The target is a DUF1694 domain-containing protein from Bacillaceae.

Target sequence: MARDVNEVLEHAIRGGLETKPAERRIFLTTIAERLHLALTINQVRSNVIYSEVERALKAKPNIQMFINGQLAYSDYNEYVKLAMINNIPYTVVSATTDTPFGLVIANQNMPVETNHPYIEDDIHKQDIERY

Starting minibinder sequence: GELEFRVVLRSNNDEDDLQEIVHEIAQRLAEEEGVGEVRFLVKFESDDRDVTREDIEEMLREQVAQQ

Modelled complex:
Amino acid sequence: MARDVNEVLEHAIRGGLETKPAERRIFLTTIAERLHLALTINQVRSNVIYSEVERALKAKPNIQMFINGQLAYSDYNEYVKLAMINNIPYTVVSATTDTPFGLVIANQNMPVETNHPYIEDDIHKQDIERY
Amino acid sequence: GELEFRVVLRSNNDEDDLQEIVHEIAQRLAEEEGVGEVRFLVKFESDDRDVTREDIEEMLREQVAQQ
Repeated sequence: MARDVNEVLEHAIRGGLETKPAERRIFLTTIAERLHLALTINQVRSNVIYSEVERALKAKPNIQMFINGQLAYSDYNEYVKLAMINNIPYTVVSATTDTPFGLVIANQNMPVETNHPYIEDDIHKQDIERY
Repeated sequence: GELEFRVVLRSNNDEDDLQEIVHEIAQRLAEEEGVGEVRFLVKFESDDRDVTREDIEEMLREQVAQQ
């Protein structure tokens, strides 16, 4: 069982994959250096709307949002509304259980300056541990 | 394998209803095409006309055909 996201990435790489293909699997097609925010599947499903999402969707430069197709539309529709209000493109990727993450917000082509895109509340920790 | 939908809807309809209809139809079309990833860039603008589900489906099917 993984204790944190770094351990999730190490496990994905242990399967013989190069770092970037493993990151793209974990981060719903994007890579760690581009992340503004990553929510786990149950963080997206929770009754709480994470205000950090709106803050991230207002980040510059050009950004985009990816959603794990495993989620039902009702799990993420409020976040899609925020993306549309801010003119942010979003992609629903093929449903996958090969990642603990349900929603990521990232620069389209450039690294971000910050490197801790997680909200490490109890839901996050439980999802990472159970992954 | 991905589909992209660039949607500008000019209508009098409720935007939450349009959002759900666009998403539902787009996902169904992606399933029909065997595509697992769907990218959206969606904008709603106010207008005096109503837009039907059939109008939306026709528009989205045309975008699929052009890809």

All structures and effects on binding described here are computed predictions, not laboratory measurements.

Q: What does Gln27Leu do in the binder's first helix?

A: It is predicted to strengthen binding greatly. Gln27 only grazes the target's Tyr76 and Val92, whereas leucine settles against Val92, probably a better match for that nonpolar side chain. Binder His23 also gains a hydrogen bond to target Tyr90. This design becomes the template, the best so far, on which new swaps are made and judged.

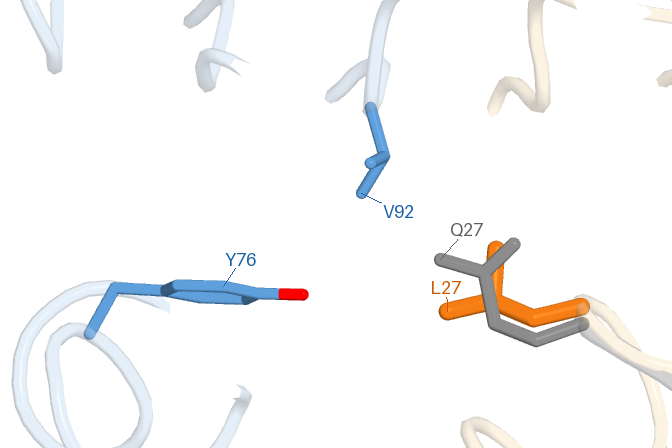
Gln27Leu beside Tyr76 and Val92, with the old side chain gray, the new one orange and target residues blue. Each close-up shows one of several predicted models, with close polar atoms joined by dashes; the text goes by what most predictions agree on, which may be fewer bonds.

Q: How does Asp16Thr/Glu20Asp/Phe44Leu fare?

A: Computed binding goes down sharply. Thr16 gives up the salt bridge to target Lys81, and Leu44 hardly reaches target Met84, although Asp20 adds a hydrogen bond to target Tyr73. Binder Gln19 and Leu27 lose contacts too. The missing charge pair may matter, but no swap is tested alone.

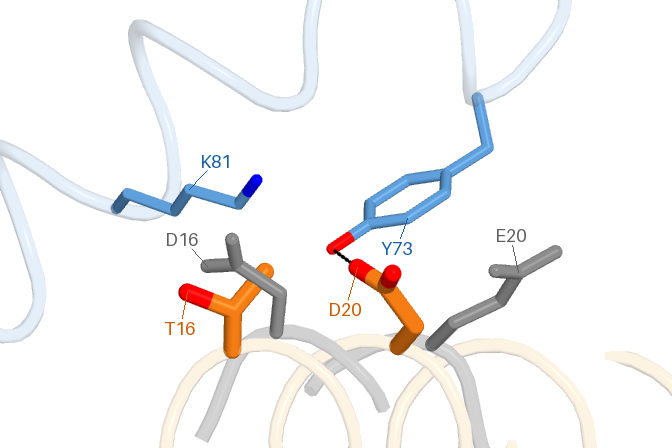
Glu20Asp and Asp16Thr with target Tyr73 and Lys81.

Q: What about Val38Asp, in the binder's second strand?

A: It is predicted to impair binding severely, and no reliable placement emerges for the binder. Val38 pairs backbone to backbone with target Val92, and a charge is probably costly beside that nonpolar residue.

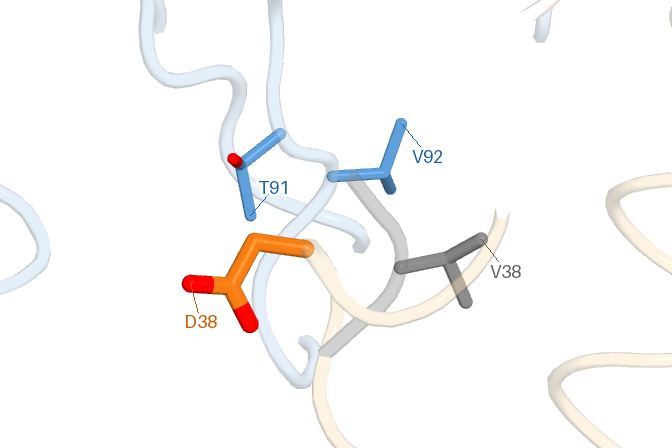
Val38Asp laid onto the template's pose, near target Thr91 and Val92.

Q: What follows from Phe40Tyr, along the same strand?

A: Computed binding falls steeply, leaving the arrangement of the complex uncertain. Phe40 both rests against target Tyr90 and pairs with its backbone. Tyrosine adds only a hydroxyl, which suggests that this spot lacks room or a partner for a polar group.

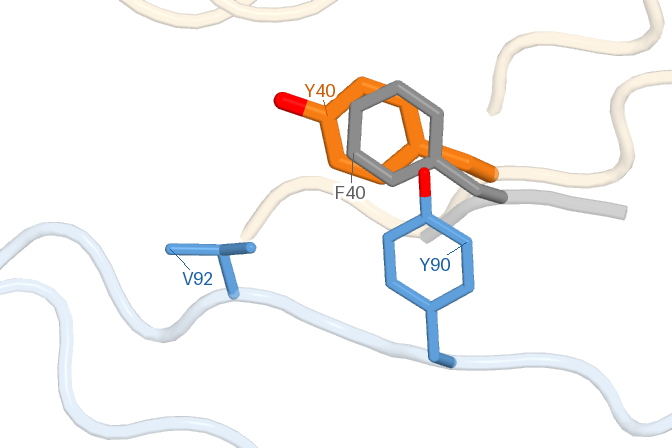
Phe40Tyr with target Tyr90 and Val92.

Q: Does Glu20Val make a difference?

A: Predicted binding is about the same, so the template stays. Valine lies against target Tyr73 as glutamate does, suggesting that this helix position needs no charge. Binder His23 loses its hydrogen bond to target Tyr90 at no evident net cost.

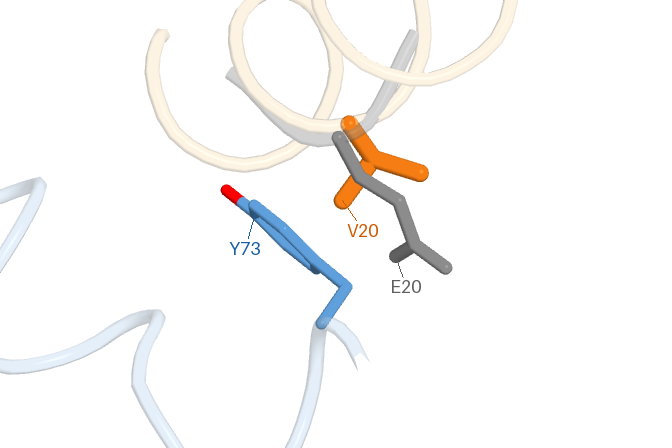
Glu20Val next to target Tyr73.

Q: What is the effect of Leu41His?

A: The swap is predicted to weaken binding. Either side chain reaches from the strand to target Pro89, but the more polar histidine may suit proline's hydrocarbon ring less well. Binder Gln19 also loses its hydrogen bond to the backbone of target Asn77.

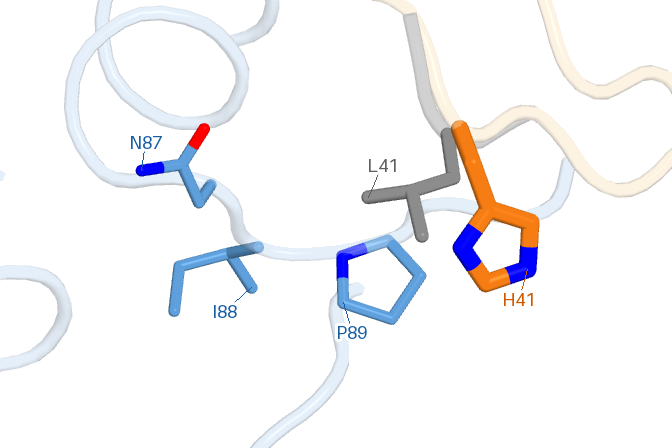
Leu41His with target Asn87, Ile88 and Pro89.

Q: How does His23Ile/Gly36Tyr/Val38Trp compare with the template?

A: Computed binding drops far below it, with no dependable pose. Isoleucine cannot make His23's hydrogen bonds to target Tyr76 and Tyr90. Large rings also arrive where the binder's backbone pairs with target Ser94 and Val92, so lost bonds or crowding could be responsible.

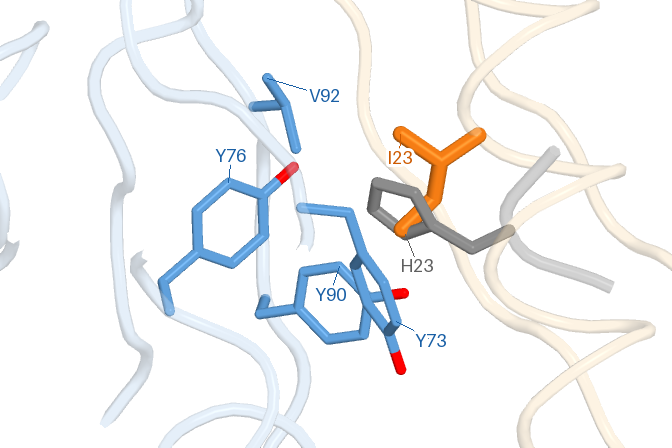
His23Ile among target Tyr73, Tyr76, Tyr90 and Val92.

Q: And Leu27Tyr/Val38Phe/Arg39Gln?

A: This design is predicted to weaken binding greatly, and its position on the target is unclear. Leu27 and Val38 both meet target Val92 in the template, so two aromatic replacements may overfill that space. Arg39, which contacts target Gln64 and Pro89, changes too, and the effects cannot be separated.

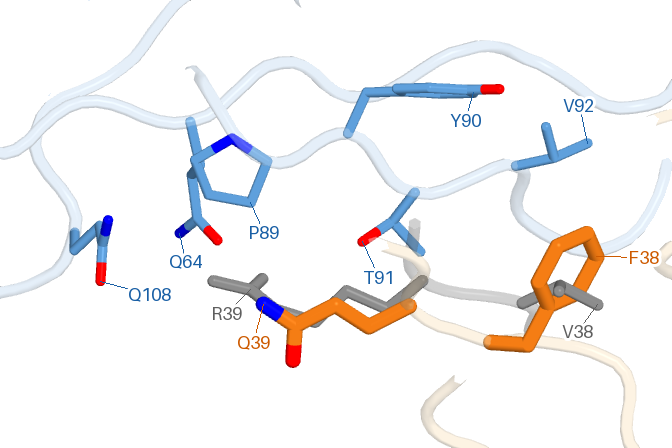
Arg39Gln and Val38Phe laid onto the template's pose, near target Gln64, Pro89, Thr91 and Val92.

Q: What happens with Gln19Trp/His23Val/Arg39Leu?

A: Computed binding goes down a long way, and the modelled complex is too uncertain to read. The replaced side chains hydrogen-bond to the target: Gln19 to Tyr73 and Asn77, His23 to Tyr76 and Tyr90, and Arg39 to Gln64. Their combined loss or tryptophan's bulk might explain the result.

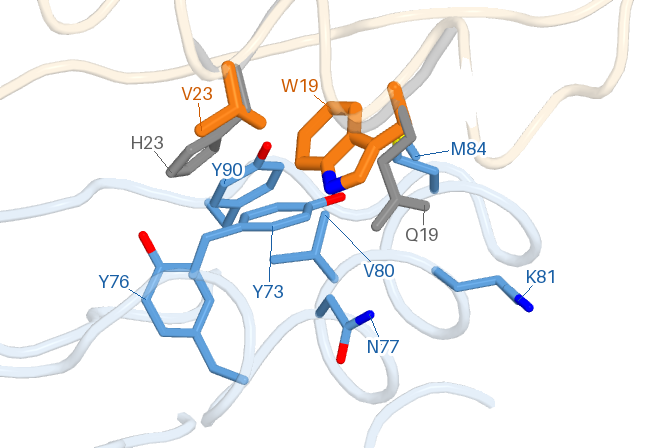
Gln19Trp and His23Val laid onto the template's pose, near target Tyr73, Tyr76, Met84 and Tyr90.

Q: What does Glu20Val/Gly36His/Arg39Ile do?

A: It leaves predicted binding essentially unchanged and is not kept. Val20 stays on target Tyr73, and His36, in a loop, adds a hydrogen bond to target Ser94. Ile39 trades target Gln64 and Pro89 for Thr91. Gains and losses here and elsewhere may cancel.

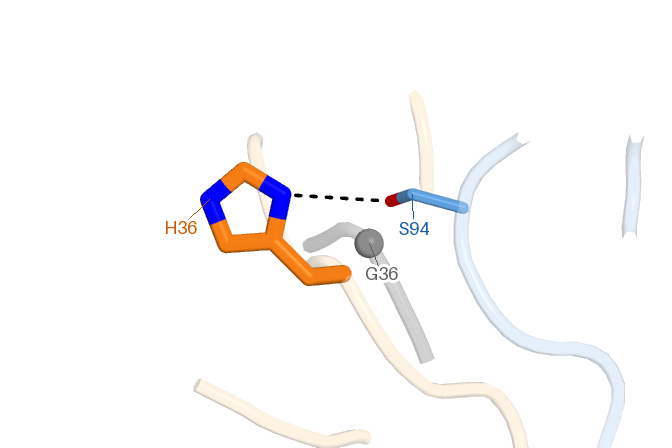
Gly36His beside target Ser94.

Q: How does Phe40Gln turn out?

A: It is predicted to impair binding. Glutamine keeps the backbone pairing and contact with target Tyr90, even adding a hydrogen bond to it. That bond apparently cannot make up for a broad nonpolar ring.

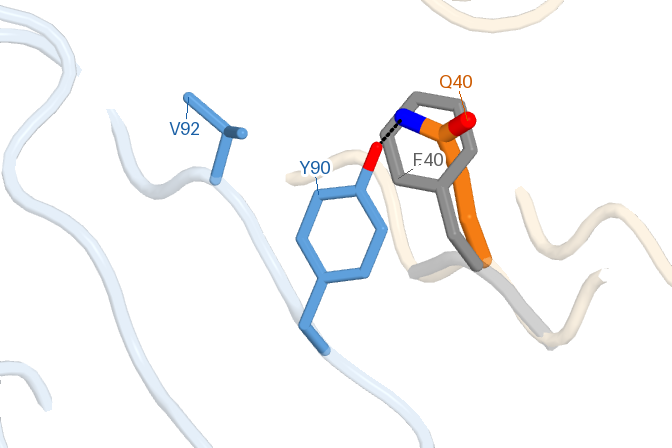
Phe40Gln with target Tyr90 and Val92.

Q: What comes of Gln19Leu, back in the helix?

A: Computed binding goes up, and this design becomes the template. Gln19 hydrogen-bonds to target Tyr73 and Asn77 while lying against Val80, Lys81 and Met84; leucine retains only the Met84 contact. The contacts alone do not explain the gain, though leucine may be cheaper to bury here than an amide.

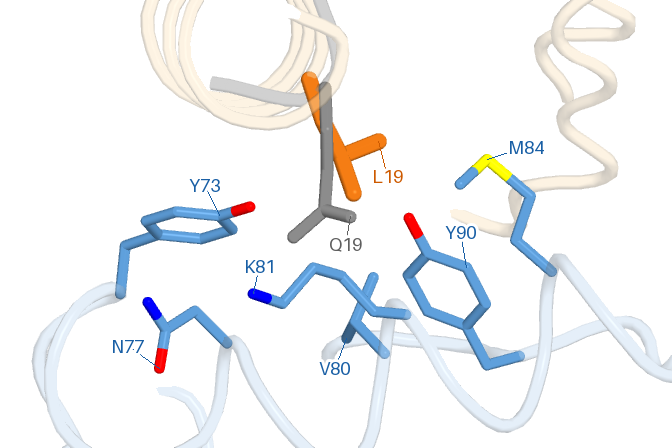
Gln19Leu among target Tyr73, Asn77, Val80, Lys81 and Met84.

Q: What does Phe40His do to this template?

A: It is predicted to weaken binding markedly. Histidine preserves the pairing and packing with target Tyr90 but loses the contact Phe40 now makes with target Val92. A smaller, more polar ring seems a poor substitute.

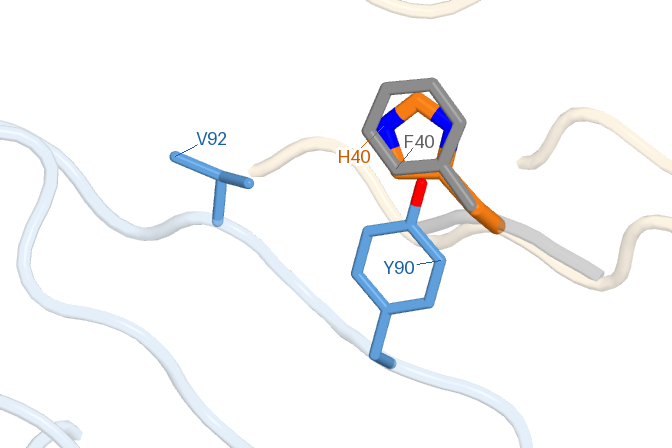
Phe40His with target Tyr90 and Val92.

Q: And Val42Glu, farther along the strand?

A: Computed binding goes down sharply. Valine touches target Met84, and glutamate adds packing and a hydrogen bond with target Tyr90. The cost of pulling a charge out of water into this largely nonpolar patch probably outweighs those additions.

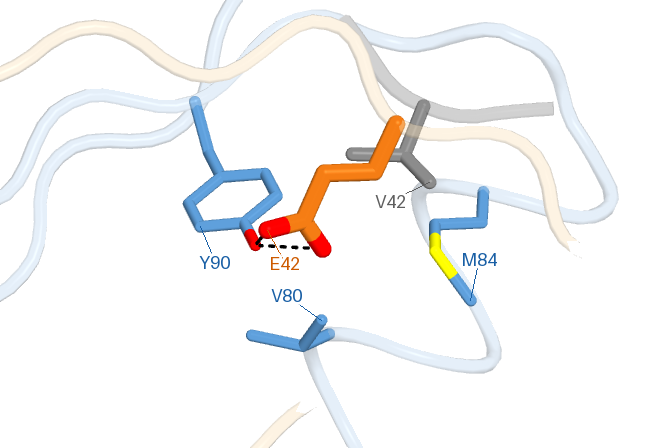
Val42Glu near target Val80, Met84 and Tyr90.

Q: How does Glu20Ser/Val42Ile/Phe44Leu fare?

A: The combination is predicted to improve binding, and all three swaps enter the template. Ser20 keeps the contact with target Tyr73, Ile42 reaches target Tyr90 as well as Met84, and Leu44 sits against Met84, which Phe44 only brushes in the preceding template. Snugger nonpolar packing is a plausible cause, though no single swap can be credited.

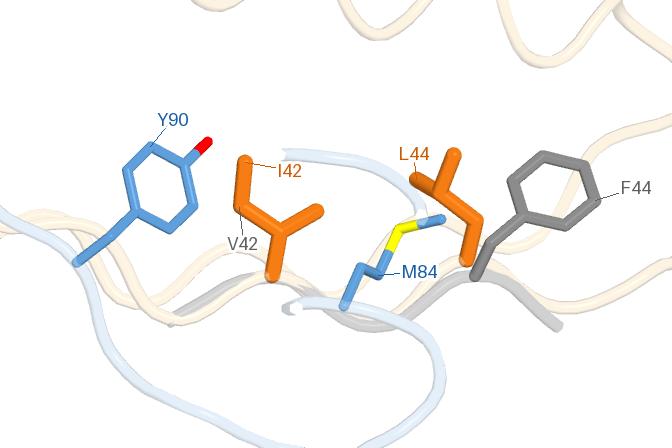
Val42Ile and Phe44Leu with target Met84 and Tyr90.

Q: What does Val38Asp do in this new setting?

A: Again it is predicted to impair binding severely. The backbone pairing with target Val92 survives, but binder Leu27 loses touch with that residue as binder Phe40 gains it. Pairing alone seems insufficient when the side chain is charged.

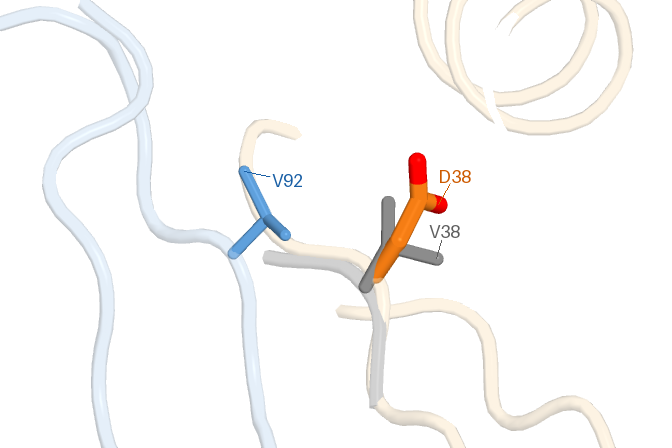
Val38Asp beside target Val92.

Q: Does Arg39Asn change anything?

A: Computed binding stays roughly level, and the template keeps arginine. Asparagine exchanges the hydrogen bond to target Gln64 and the contact with Pro89 for a hydrogen bond to target Thr91, so the positive charge looks dispensable.

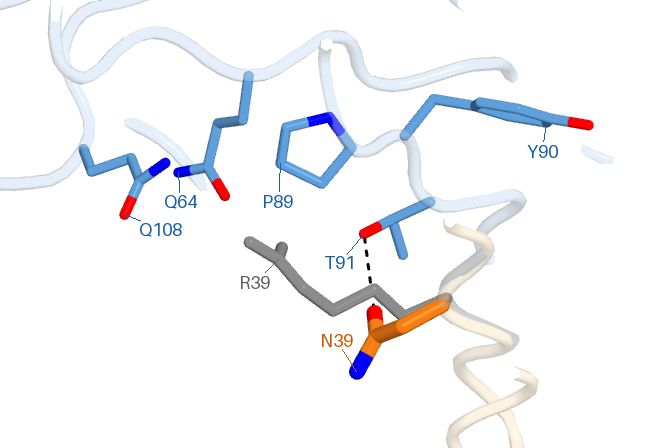
Arg39Asn near target Gln64, Pro89 and Thr91.

Q: What results from Gly36Asn/Ile42Phe/Leu44Thr?

A: Computed binding goes down substantially. Asn36 retains the backbone bonds to target Ser94 and Phe42 still meets target Met84 and Tyr90, but Thr44 loses its hold on Met84. That loss or phenylalanine's bulk could be the cause.

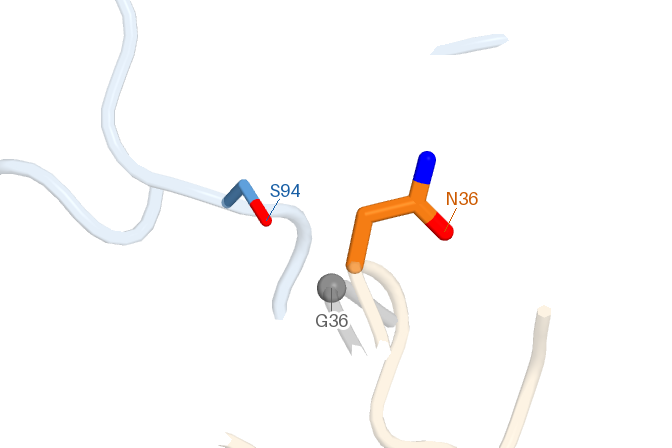
Gly36Asn beside target Ser94.

Q: What about Leu27Val?

A: It is predicted to weaken binding. Valine makes no consistent contact with the target, whereas leucine reaches target Val92, so length appears to matter here along with nonpolar character.

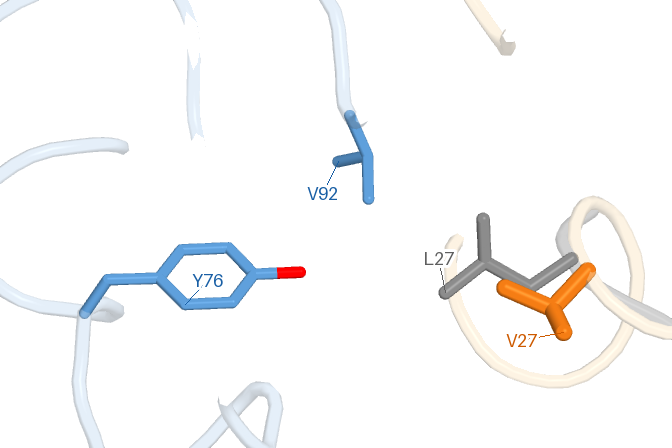
Leu27Val with target Tyr76 and Val92.

The best design overall carries Gln19Leu/Glu20Ser/Gln27Leu/Val42Ile/Phe44Leu. It is predicted to bind far better than the starting design, with a confidently modelled interface.

Final sequence: GELEFRVVLRSNNDEDDLLSIVHEIALRLAEEEGVGEVRFLIKLESDDRDVTREDIEEMLREQVAQQ

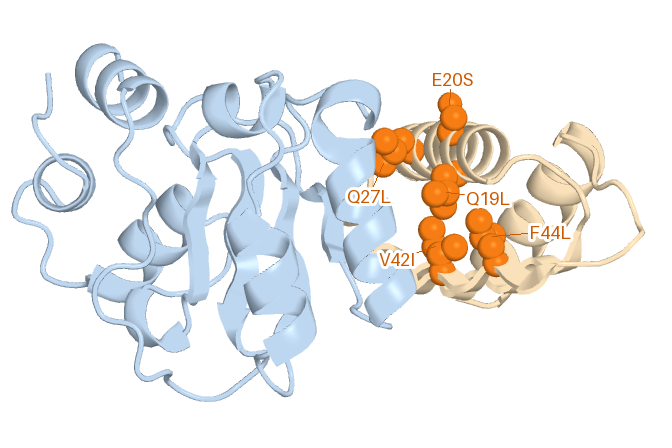
The final complex, with the target pale blue, the binder pale orange and side chains that differ from the start as orange spheres.

The predictions favor a binder that pairs its backbone with the target's strand and surrounds that pairing with well-sized nonpolar side chains. Binder Gly36, Val38 and Phe40 pair with target Ser94, Val92 and Tyr90, respectively. Phenylalanine is preferred at 40 over tyrosine, histidine or glutamine, as is leucine at 27 for reaching target Val92 and at 41 against target Pro89. Binder Leu19, Ile42 and Leu44 cluster around target Met84. The Asp16 salt bridge to target Lys81 and the His23 contacts with target tyrosines persist, though neither position is tested alone.

Binder positions 20 and 39 accept other side chains, and 36 accepts histidine in one combination. The predictions disfavor negative charge at 38 or 42, polar groups at 40 or 41, and a shorter side chain at 27. Large aromatics at 19, 27, 38 or 42 also look risky, although they appear only alongside other swaps. On the nonpolar parts of this surface, a close hydrophobic fit is predicted to count for more than an extra hydrogen bond.